The site on this target, a eukaryotic methylated-DNA-[protein]-cysteine S-methyltransferase DNA binding domain-containing protein, poses a problem of mixed chemistry. Small nonpolar patches lie among polar side chains, next to a strongly acidic tail. An antibody must cover such a surface while leaving each charged group either a partner or access to water.

The target sequence is: MPRSDEAQAFFHAVYSAVQEIPHGKVTTYGHIAMLVGTPQRPRQVGVCLKHLPADPSQPFNHDNVPWQRVINSKGQISPRSQPGGSRSQADALQAEGVQVETNAMGEHSVDFSQYGWFPKLLPSEENDQGE

The starting antibody Fv is: VH: EVQLQQSGAELVKPGASVKLSCTASGFDFTGNHFHWVKQRPEQGLEWIGRINPRKGVKKYDPKFQGKATITADTSSNTAYLQLSSLTSEDTAVYYCARLSFPLYWGQGTTLTVSS VL: DIVLTQSQKFMSTSVGDRVSVTCKASQNIGFKLAWYQQKPGQSPKALIYSAINRASGVPDRFTGSGSGTDFTLTISNVQSEDLAEYFCQQDKTTPWTFGGGTKLEIK

This is the structural model for those sequences.
């Protein structure tokens, strides 16, 4: 189904914000929602990431949007947070040097004290010049 | 309906200052960056800078630092471009624009600097 | 600064033809390129964003392609109302920059 202009703008904003998460760091769906100006929409951030194309010919795709760097507020990798399941996301984080712990229930988690990234503004928004 | 409504044409003398306005409607003013672009027939389109109205954060092309000051008023949903120490080189059409999807341009404001 | 070069300043074509406008970036900008149409006396109107995506209300005869450094706007089945100047613009790195423009003349 074609997206409305508003929905496409939200997808674009979310993917752009996720592209600014530093290598080896993670943040939350809620924090991305806050950074793009819609703190009430963390679930919709998850929807955007679920629909991220794998096709590298798309402007936003699995190769250029670090979808693996977004996890839930408990520091856990959601079973429905990414295409291909939570193991694929854990593998991607481990490949960039993020330690992923697995509990007895098989749940994957990341320590925010070491790997969390929670700026008040996107890095692209912080650079005042000529003020 | 989305609109970027710009202020009317200006005729000013060299050395003066002018403040151009751009009022947004039909979309969230504080959730967007607003850009100013200068156009002259032989020089093409030149990006002046942008503002994030929510935080007042600004960026300028270095060529316009000292010439241009971009501000915003969130209570009136209006972005402003102030140009100082005007010369004939400042004679141009000035656009305000949203340059991230969805893309919108104002109608332009013609500034003529003439003695 | 990222320089965008539109090597053809003028192009002439006929109604029904296919024409391609090119834009070359001085460095890799990924997909961060837009195409605009500007008719005489009017403000620019967006045609393409993110290099390949058509803006709302733009006819499907306008197609964007390319990524990285080489970008093309293709107009199939050119119509008389396509008489305009066409600009590319990058949004990868500030200052944002525009191509010099390509004026399309229709005979």
């Amino acid at each position: 189904m074609p997206r409305s202009d508003e929905a496409q703008a939200f997808f674009h904003a979310v993917y752009s914000a996720v592209q600014e998460i530093p290598h080896g760091k993670v943040t939350t769906y809620g924090h991305i929602a806050m950074l793009v100006g819609t703190p009430q929409r963390p679930r919709q951030v998850g929807v955007c990431l679920k629909h991220l194309p794998a096709d590298p010919s798309q402007p936003f795709n699995h190769d250029n949007v670090p979808w693996q760097r977004v996890i839930n507020s408990k520091g856990q990798i959601s079973p429905r947070s990414q295409p291909g399941g939570s193991r694929s996301q854990a593998d991607a984080l481990q490949a960039e040097g993020v330690q992923v712990e697995t509990n007895a229930m098989g749940e994957h988690s990341v320590d925010f004290s070491q790997y969390g990234w929670f700026p008040k503004l996107l890095p692209s928004e912080e650079n005042d010049q000529g003020e | 309906e989305v609109q970027l409504q710009q202020s009317g044409a200006e005729l000013v003398k060299p050395g003066a200052s002018v403040k151009l306005s751009c009022t947004a409607s039909g979309f969230d003013f504080t959730g967007n960056h607003f850009h100013w672009v200068k156009q002259r027939p032989e020089q093409g389109l030149e990006w002046i800078g942008r503002i994030n109205p929510r935080k007042g954060v600004k960026k300028y092309d270095p060529k316009f630092q000292g010439k241009a000051t971009i501000t915003a008023d969130t209570s009136s949903n209006t972005a402003y471009l102030q140009l100082s120490s005007l010369t004939s080189e400042d004679t141009a059409v000035y656009y305000c624009a949203r340059l991230s999807f969805p893309l919108y341009w104002g109608q332009g404001t013609t500034l003529t600097v003439s003695s | 600064d990222i320089v965008l070069t539109q090597s053809q300043k003028f192009m002439s074509t006929s109604v029904g033809d296919r024409v391609s406008v090119t834009c070359k970036a001085s460095q890799n900008i990924g997909f961060k390129l837009a195409w605009y149409q500007q008719k005489p006396g009017q403000s620019p109107k967006a045609l393409i964003y993110s290099a390949i995506n058509r803006a709302s209300g733009v006819p499907d005869r306008f197609t964007g392609s390319g990524s990285g450094t080489d970008f093309t706007l293709t107009i199939s089945n050119v119509q008389s109302e396509d008489l305009a100047e066409y600009f590319c613009q990058q949004d990868k790195t500030t200052p944002w920059t525009f191509g010099g423009g390509t004026k399309l003349e229709i005979k």

All structures here are predicted, and each effect reflects a computed assessment of the interface, not a measurement. Numbering is sequential along each chain; binder residues are marked VH or VL, and unmarked residues belong to the target. Each mutant is built on and compared with the reference, the best design so far, and its edits carry forward only if it comes out ahead.

The first mutant changes VL Thr93 to Ser, at a CDR-L3 position with no lasting target contact. It comes out about level in the prediction. Serine also stays clear of the target, so the missing methyl group probably matters little.

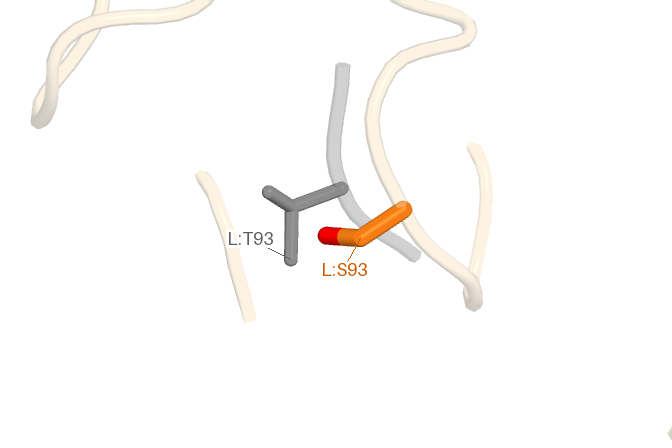
VL Thr93 to Ser is shown with the old side chain gray and the new one orange; target residues, blue in close-ups, are here too distant to draw. In every panel, a dashed line is a polar contact in that particular model; the text follows the consensus of the predictions, so the two can differ.

The next mutant combines VL Phe31 to Met and VL Ile52 to Thr. The CDR-L1 phenylalanine lies against Ser57, Gln58 and Pro59, and the CDR-L2 isoleucine also meets Pro59. This pair comes out far behind. The antibody can no longer be placed reliably, perhaps because the nonpolar cover over Pro59 is reduced.

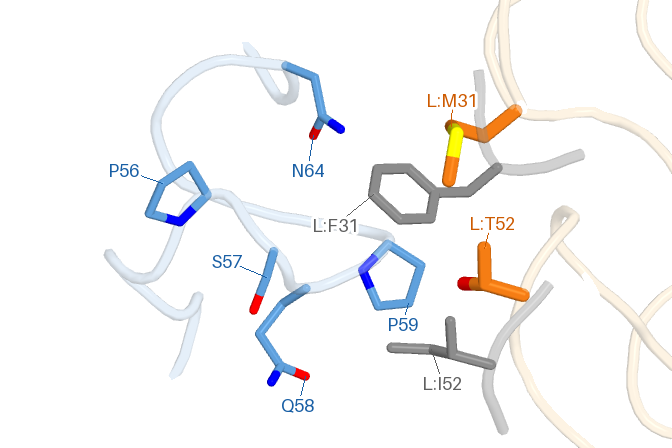
VL Phe31 to Met and VL Ile52 to Thr appear beside Ser57, Gln58 and Pro59.

In CDR-H1, VH Phe29 to Asn and VH Thr30 to Val replace two residues without persistent contacts. The mutant comes out ahead and becomes the reference. The antibody shifts, with the asparagine grazing Val36, Gly37 and Thr38, and the valine grazing Ala9, Phe10, Thr38 and Arg41. Drawing this loop toward the target may outweigh the contacts that VH Phe101 and VL Phe31 lose.

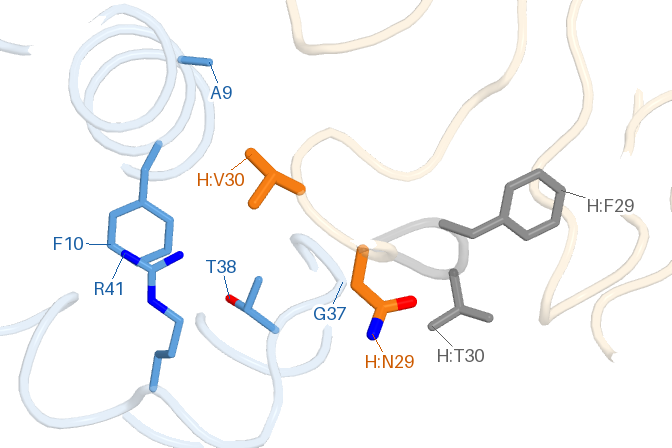
VH Phe29 to Asn and VH Thr30 to Val are shown near Ala9, Phe10 and Thr38, with the old binder overlaid on the new pose.

VL Ile52 to Asp alters one of the side chains resting on Pro59. The prediction puts it far behind, with no dependable binding geometry. A carboxylate is costly to strip of water, and a proline ring probably offers little in return.

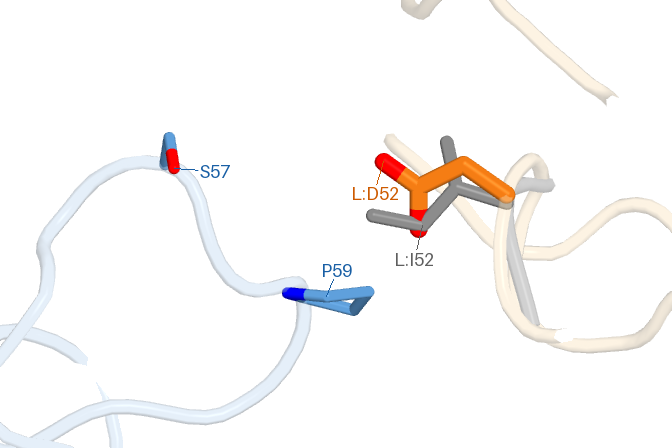
VL Ile52 to Asp is shown beside Ser57 and Pro59.

Three rings are replaced in VH Phe27 to Val, VH Phe101 to Leu and VL Phe31 to Leu. The first has no stable contact, the second meets His12 from CDR-H3, and the third covers Pro59. This mutant falls far behind. No reliable placement emerges, so contacts cannot show which edit is responsible.

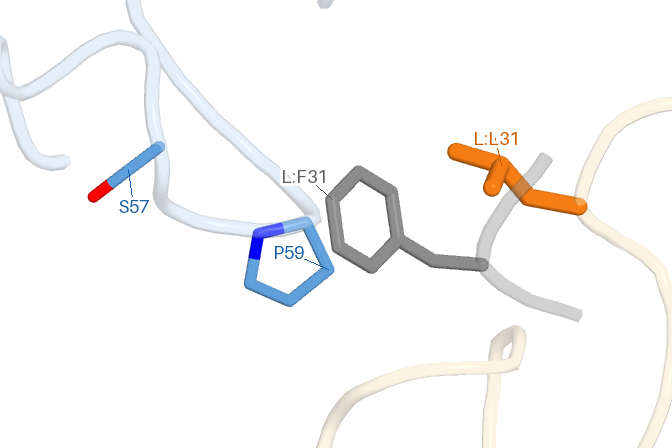
VL Phe31 to Leu appears with Ser57 and Pro59.

VH Ser100 to Leu changes a residue that brushes Ala9 and His12, while its companion, VL Pro95 to Tyr, changes one with no regular partner. Together they come out behind. In a shifted pose, leucine meets Ala9 and tyrosine hydrogen-bonds to Asp128. Although VH Lys55 and VH Lys59 also gain bonds, those from VH His33 to Glu125 and VL Ser56 to Asp5 are lost, which may cost more.

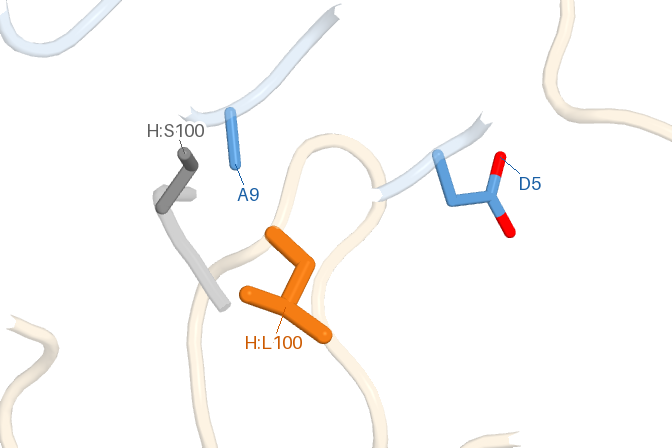
VH Ser100 to Leu is shown near Asp5 and Ala9, with the old binder overlaid on the new pose.

VH Asp28 to Thr removes a CDR-H1 charge that has no consistent target contact. The mutant comes out behind in the prediction. Threonine hydrogen-bonds to Glu6 through both backbone and side chain, but VH Arg50 loses its bond to the Ser124 backbone, possibly the more valuable interaction.

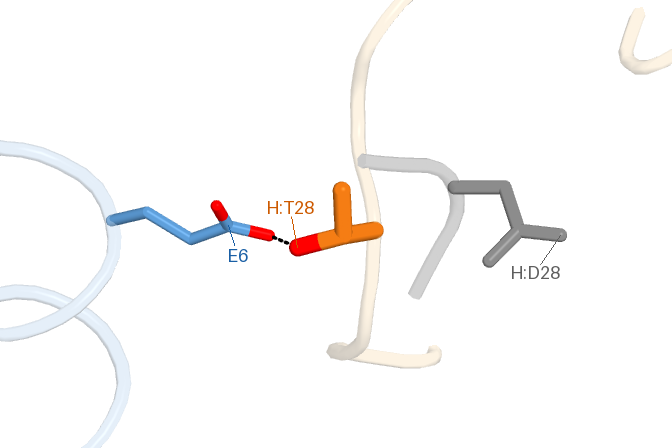
VH Asp28 to Thr faces Glu6, with the old binder overlaid on the new pose.

Another mutant joins VH Lys55 to Leu, VH Phe101 to Asn and VL Asp91 to Tyr. The lysine rests on Leu121, the phenylalanine on His12, and the aspartate just reaches His12. The combination finishes behind. All three positions keep their partners, but VH Lys59 leaves Asp128, and VH Asp28, while gaining a backbone bond to Glu6, brings like charges together. That repulsion may contribute.

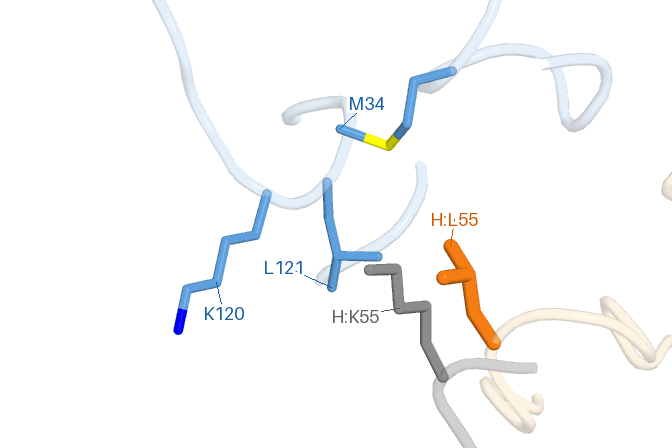
VH Lys55 to Leu appears among Met34, Lys120 and Leu121.

VH Asp28 to Thr returns alongside VH Gly31 to Met, VH His33 to Tyr and VH Pro53 to Leu. The glycine skims Val36, the histidine hydrogen-bonds to Glu125, and the other two lack lasting contacts. This set comes out ahead and is the new reference. As the pose adjusts, threonine meets Glu6, methionine covers Ala13, tyrosine retains the Glu125 bond and leucine stays clear. VH Lys55 gains a salt bridge to Glu125. Added helix packing plausibly helps, though no single edit can be credited.

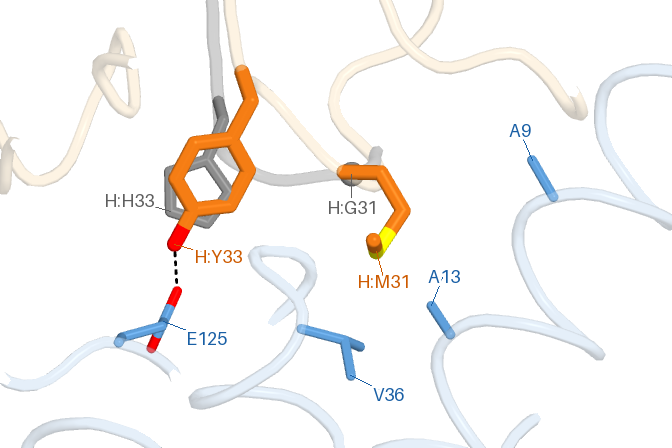
VH Gly31 to Met and VH His33 to Tyr are shown with Ala9, Ala13, Val36 and Glu125.

Next come VH Asn29 to Thr, VH Lys59 to Tyr, VL Phe31 to Leu and VL Asn53 to Asp. VH Asn29 grazes Val36 and Gly37, the lysine bonds to the backbones of Ser124 and Glu126, and both VL residues touch Pro59, the asparagine only lightly. The prediction leaves this mutant far behind. The antibody moves, placing threonine on Glu6, tyrosine on Asn127 and Asp128, and both new VL residues on Pro59. Lost hydrogen bonds, including VL Tyr49 to Gln8, and a carboxylate against proline are plausible costs.

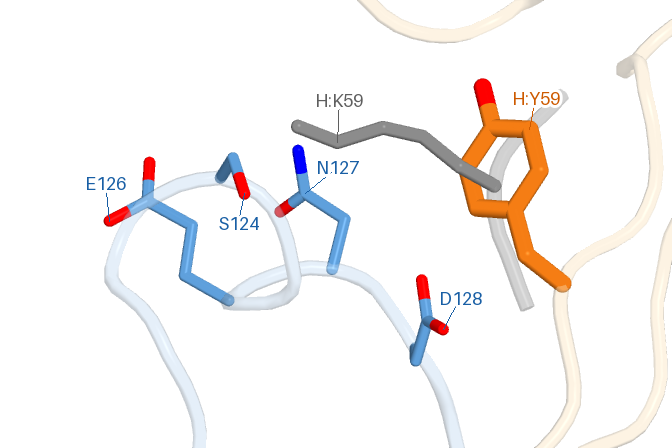
VH Lys59 to Tyr lies beside Ser124, Glu126, Asn127 and Asp128.

VH Val30 to Phe, VH Tyr33 to Phe, VL Ser50 to Asp and VL Ser56 to Pro alter contacts with Phe10, Glu125, Pro59 and, marginally, Asp5, respectively. The result is roughly level. VH Phe30 spreads over Glu6, Ala9, Phe10 and Thr38, and the aspartate bonds to His12, but the tyrosine's bond to Glu125 disappears. Gains and losses appear to cancel.

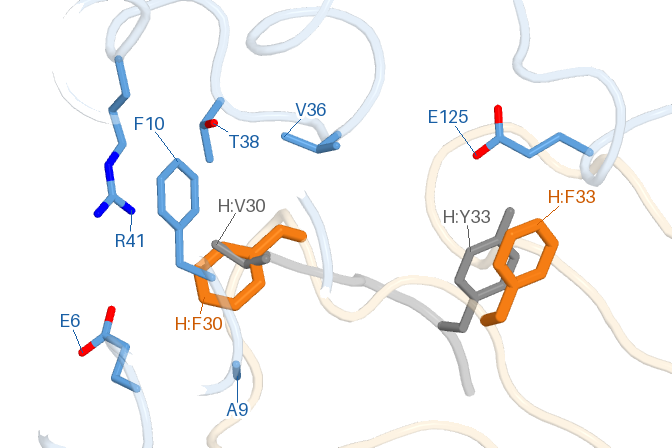
VH Val30 to Phe and VH Tyr33 to Phe appear with Glu6, Ala9, Phe10 and Glu125.

VH Arg50 to Glu, VL Phe31 to His and VL Ser50 to Leu replace a CDR-H2 hydrogen-bond donor to the Ser124 backbone and two Pro59 contacts. This mutant comes out behind. Histidine stays on Pro59 and leucine extends to His12 and Phe60, but glutamate finds no partner. It cannot replace arginine as a donor, and the acidic tail probably repels it.

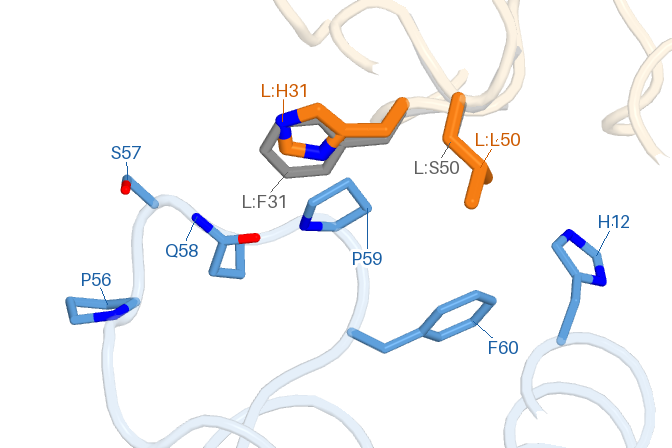
VL Ser50 to Leu and VL Phe31 to His are shown with His12, Pro59 and Phe60.

VH Asn29 to Asp and VH Lys58 to Arg change peripheral residues, one brushing Val36 and Gly37, the other Asn127. The prediction is essentially unchanged. The same faint contacts persist, suggesting that little depends on these differences.

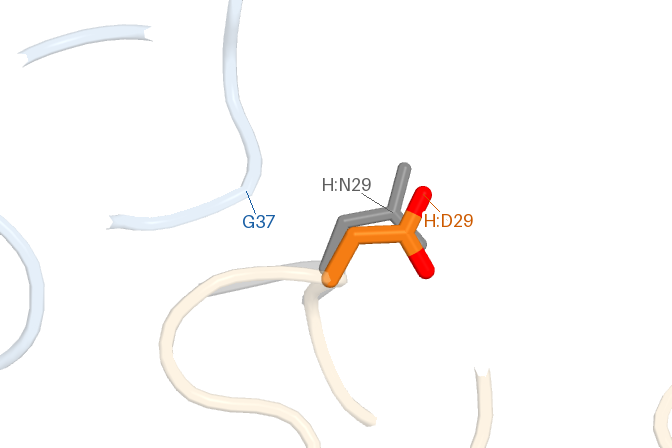
VH Asn29 to Asp is shown near Gly37.

VL Trp96 to Phe shrinks a CDR-L3 ring with no sustained target contact. It comes out ahead and is kept. Phenylalanine makes no lasting contact either, so the gain has no direct explanation. Neighboring loops may settle differently, since VH Val30 reaches Ala13, VH Met31 moves to Ala9 and VH Phe101 regains Gln8.

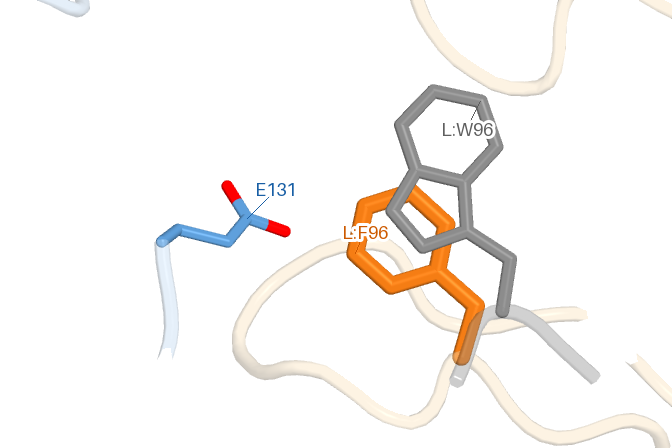
VL Trp96 to Phe is drawn with Glu131.

VH Tyr33 to Phe and VH Phe101 to Ala change the Glu125 hydrogen-bond partner and a ring spanning Gln8, Ala9 and His12. The pair lands behind the reference. Phenylalanine touches Glu125 without bonding, and alanine reaches only Gln8. New contacts around Asp5 apparently fail to compensate.

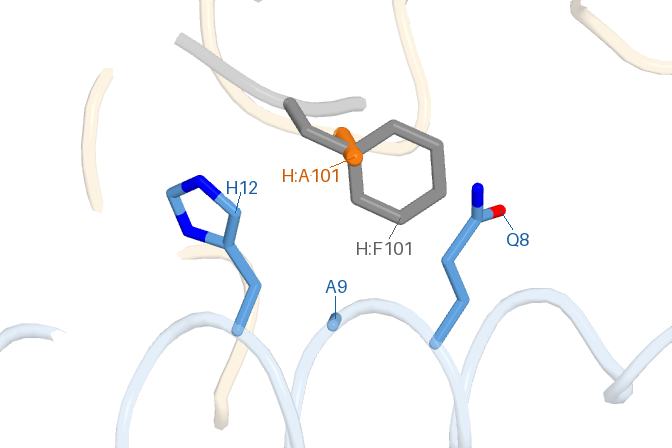
VH Phe101 to Ala faces Gln8, Ala9 and His12.

The same two positions change in VH Tyr33 to Arg and VH Phe101 to Pro, joined by VH Asn52 to Trp, where asparagine only skims Glu125. This mutant comes out ahead in the prediction and becomes the reference. Arginine forms a salt bridge with Glu125 and bonds to the Leu35 and Val36 backbones, largely taking over from VH Lys55. Tryptophan covers Gly37 and Leu121, while proline retains Gln8 and His12. Charge pairing and broader packing probably act together.

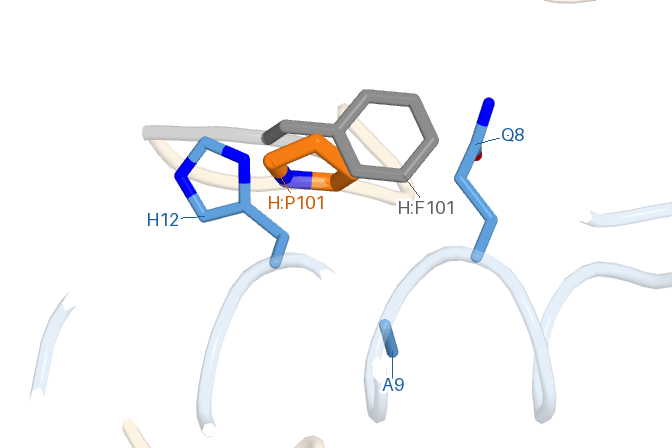
VH Phe101 to Pro is shown against Gln8, Ala9 and His12.

VL Phe31 to Ile alone replaces the ring lying across Ser57, Gln58 and Pro59. It comes out far behind. Isoleucine touches Pro59 and Phe60 but leaves Ser57 and Gln58, suggesting that a branched side chain cannot cover this loop as a flat ring does.

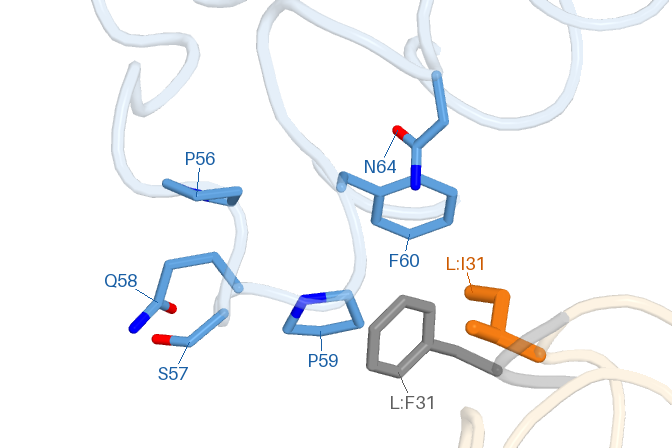
VL Phe31 to Ile appears beside Ser57, Gln58, Pro59 and Phe60.

The best design is therefore the mutant that introduces VH Arg33, VH Trp52 and VH Pro101. It also carries VH Thr28, VH Asn29, VH Val30, VH Met31, VH Leu53 and VL Phe96, and comes out far ahead of the start, with a confidently predicted interface.

Its sequence is: VH: EVQLQQSGAELVKPGASVKLSCTASGFTNVMNRFHWVKQRPEQGLEWIGRIWLRKGVKKYDPKFQGKATITADTSSNTAYLQLSSLTSEDTAVYYCARLSPPLYWGQGTTLTVSS VL: DIVLTQSQKFMSTSVGDRVSVTCKASQNIGFKLAWYQQKPGQSPKALIYSAINRASGVPDRFTGSGSGTDFTLTISNVQSEDLAEYFCQQDKTTPFTFGGGTKLEIK

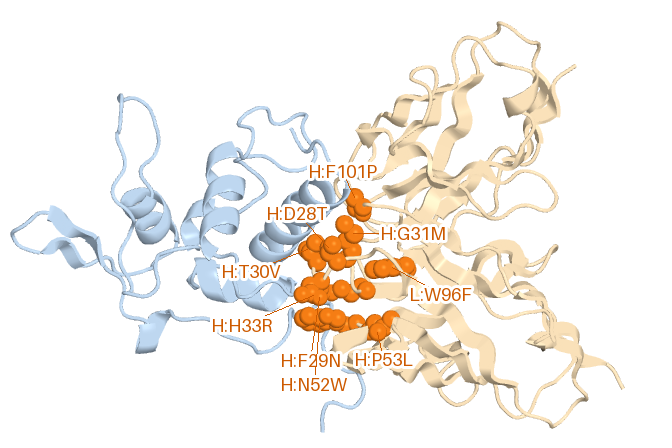
The final complex shows the target in pale blue and the binder in pale orange, with side chains that differ from the start as orange spheres.

The predictions favor nonpolar cover over the Pro59 loop, supplied by VL Phe31 and VL Ile52. Every mutant that alters either falls behind, and single edits argue specifically against isoleucine at VL 31 and aspartate at VL 52. Along the helix from Asp5 to His12, they favor nonpolar packing from VH 30, 31 and 101, bordered by hydrogen bonds from VH Thr28, VH Tyr104 and VL Tyr49; VH 101 need not be aromatic. Toward the acidic tail, they favor positively charged donors at VH 33 and 50, with a broad ring at VH 52 over Gly37 and Leu121, although this evidence comes from combined edits. They discourage an acid at VH 50, and new contacts gained at the expense of the hydrogen bonds to Ser124 and Glu125.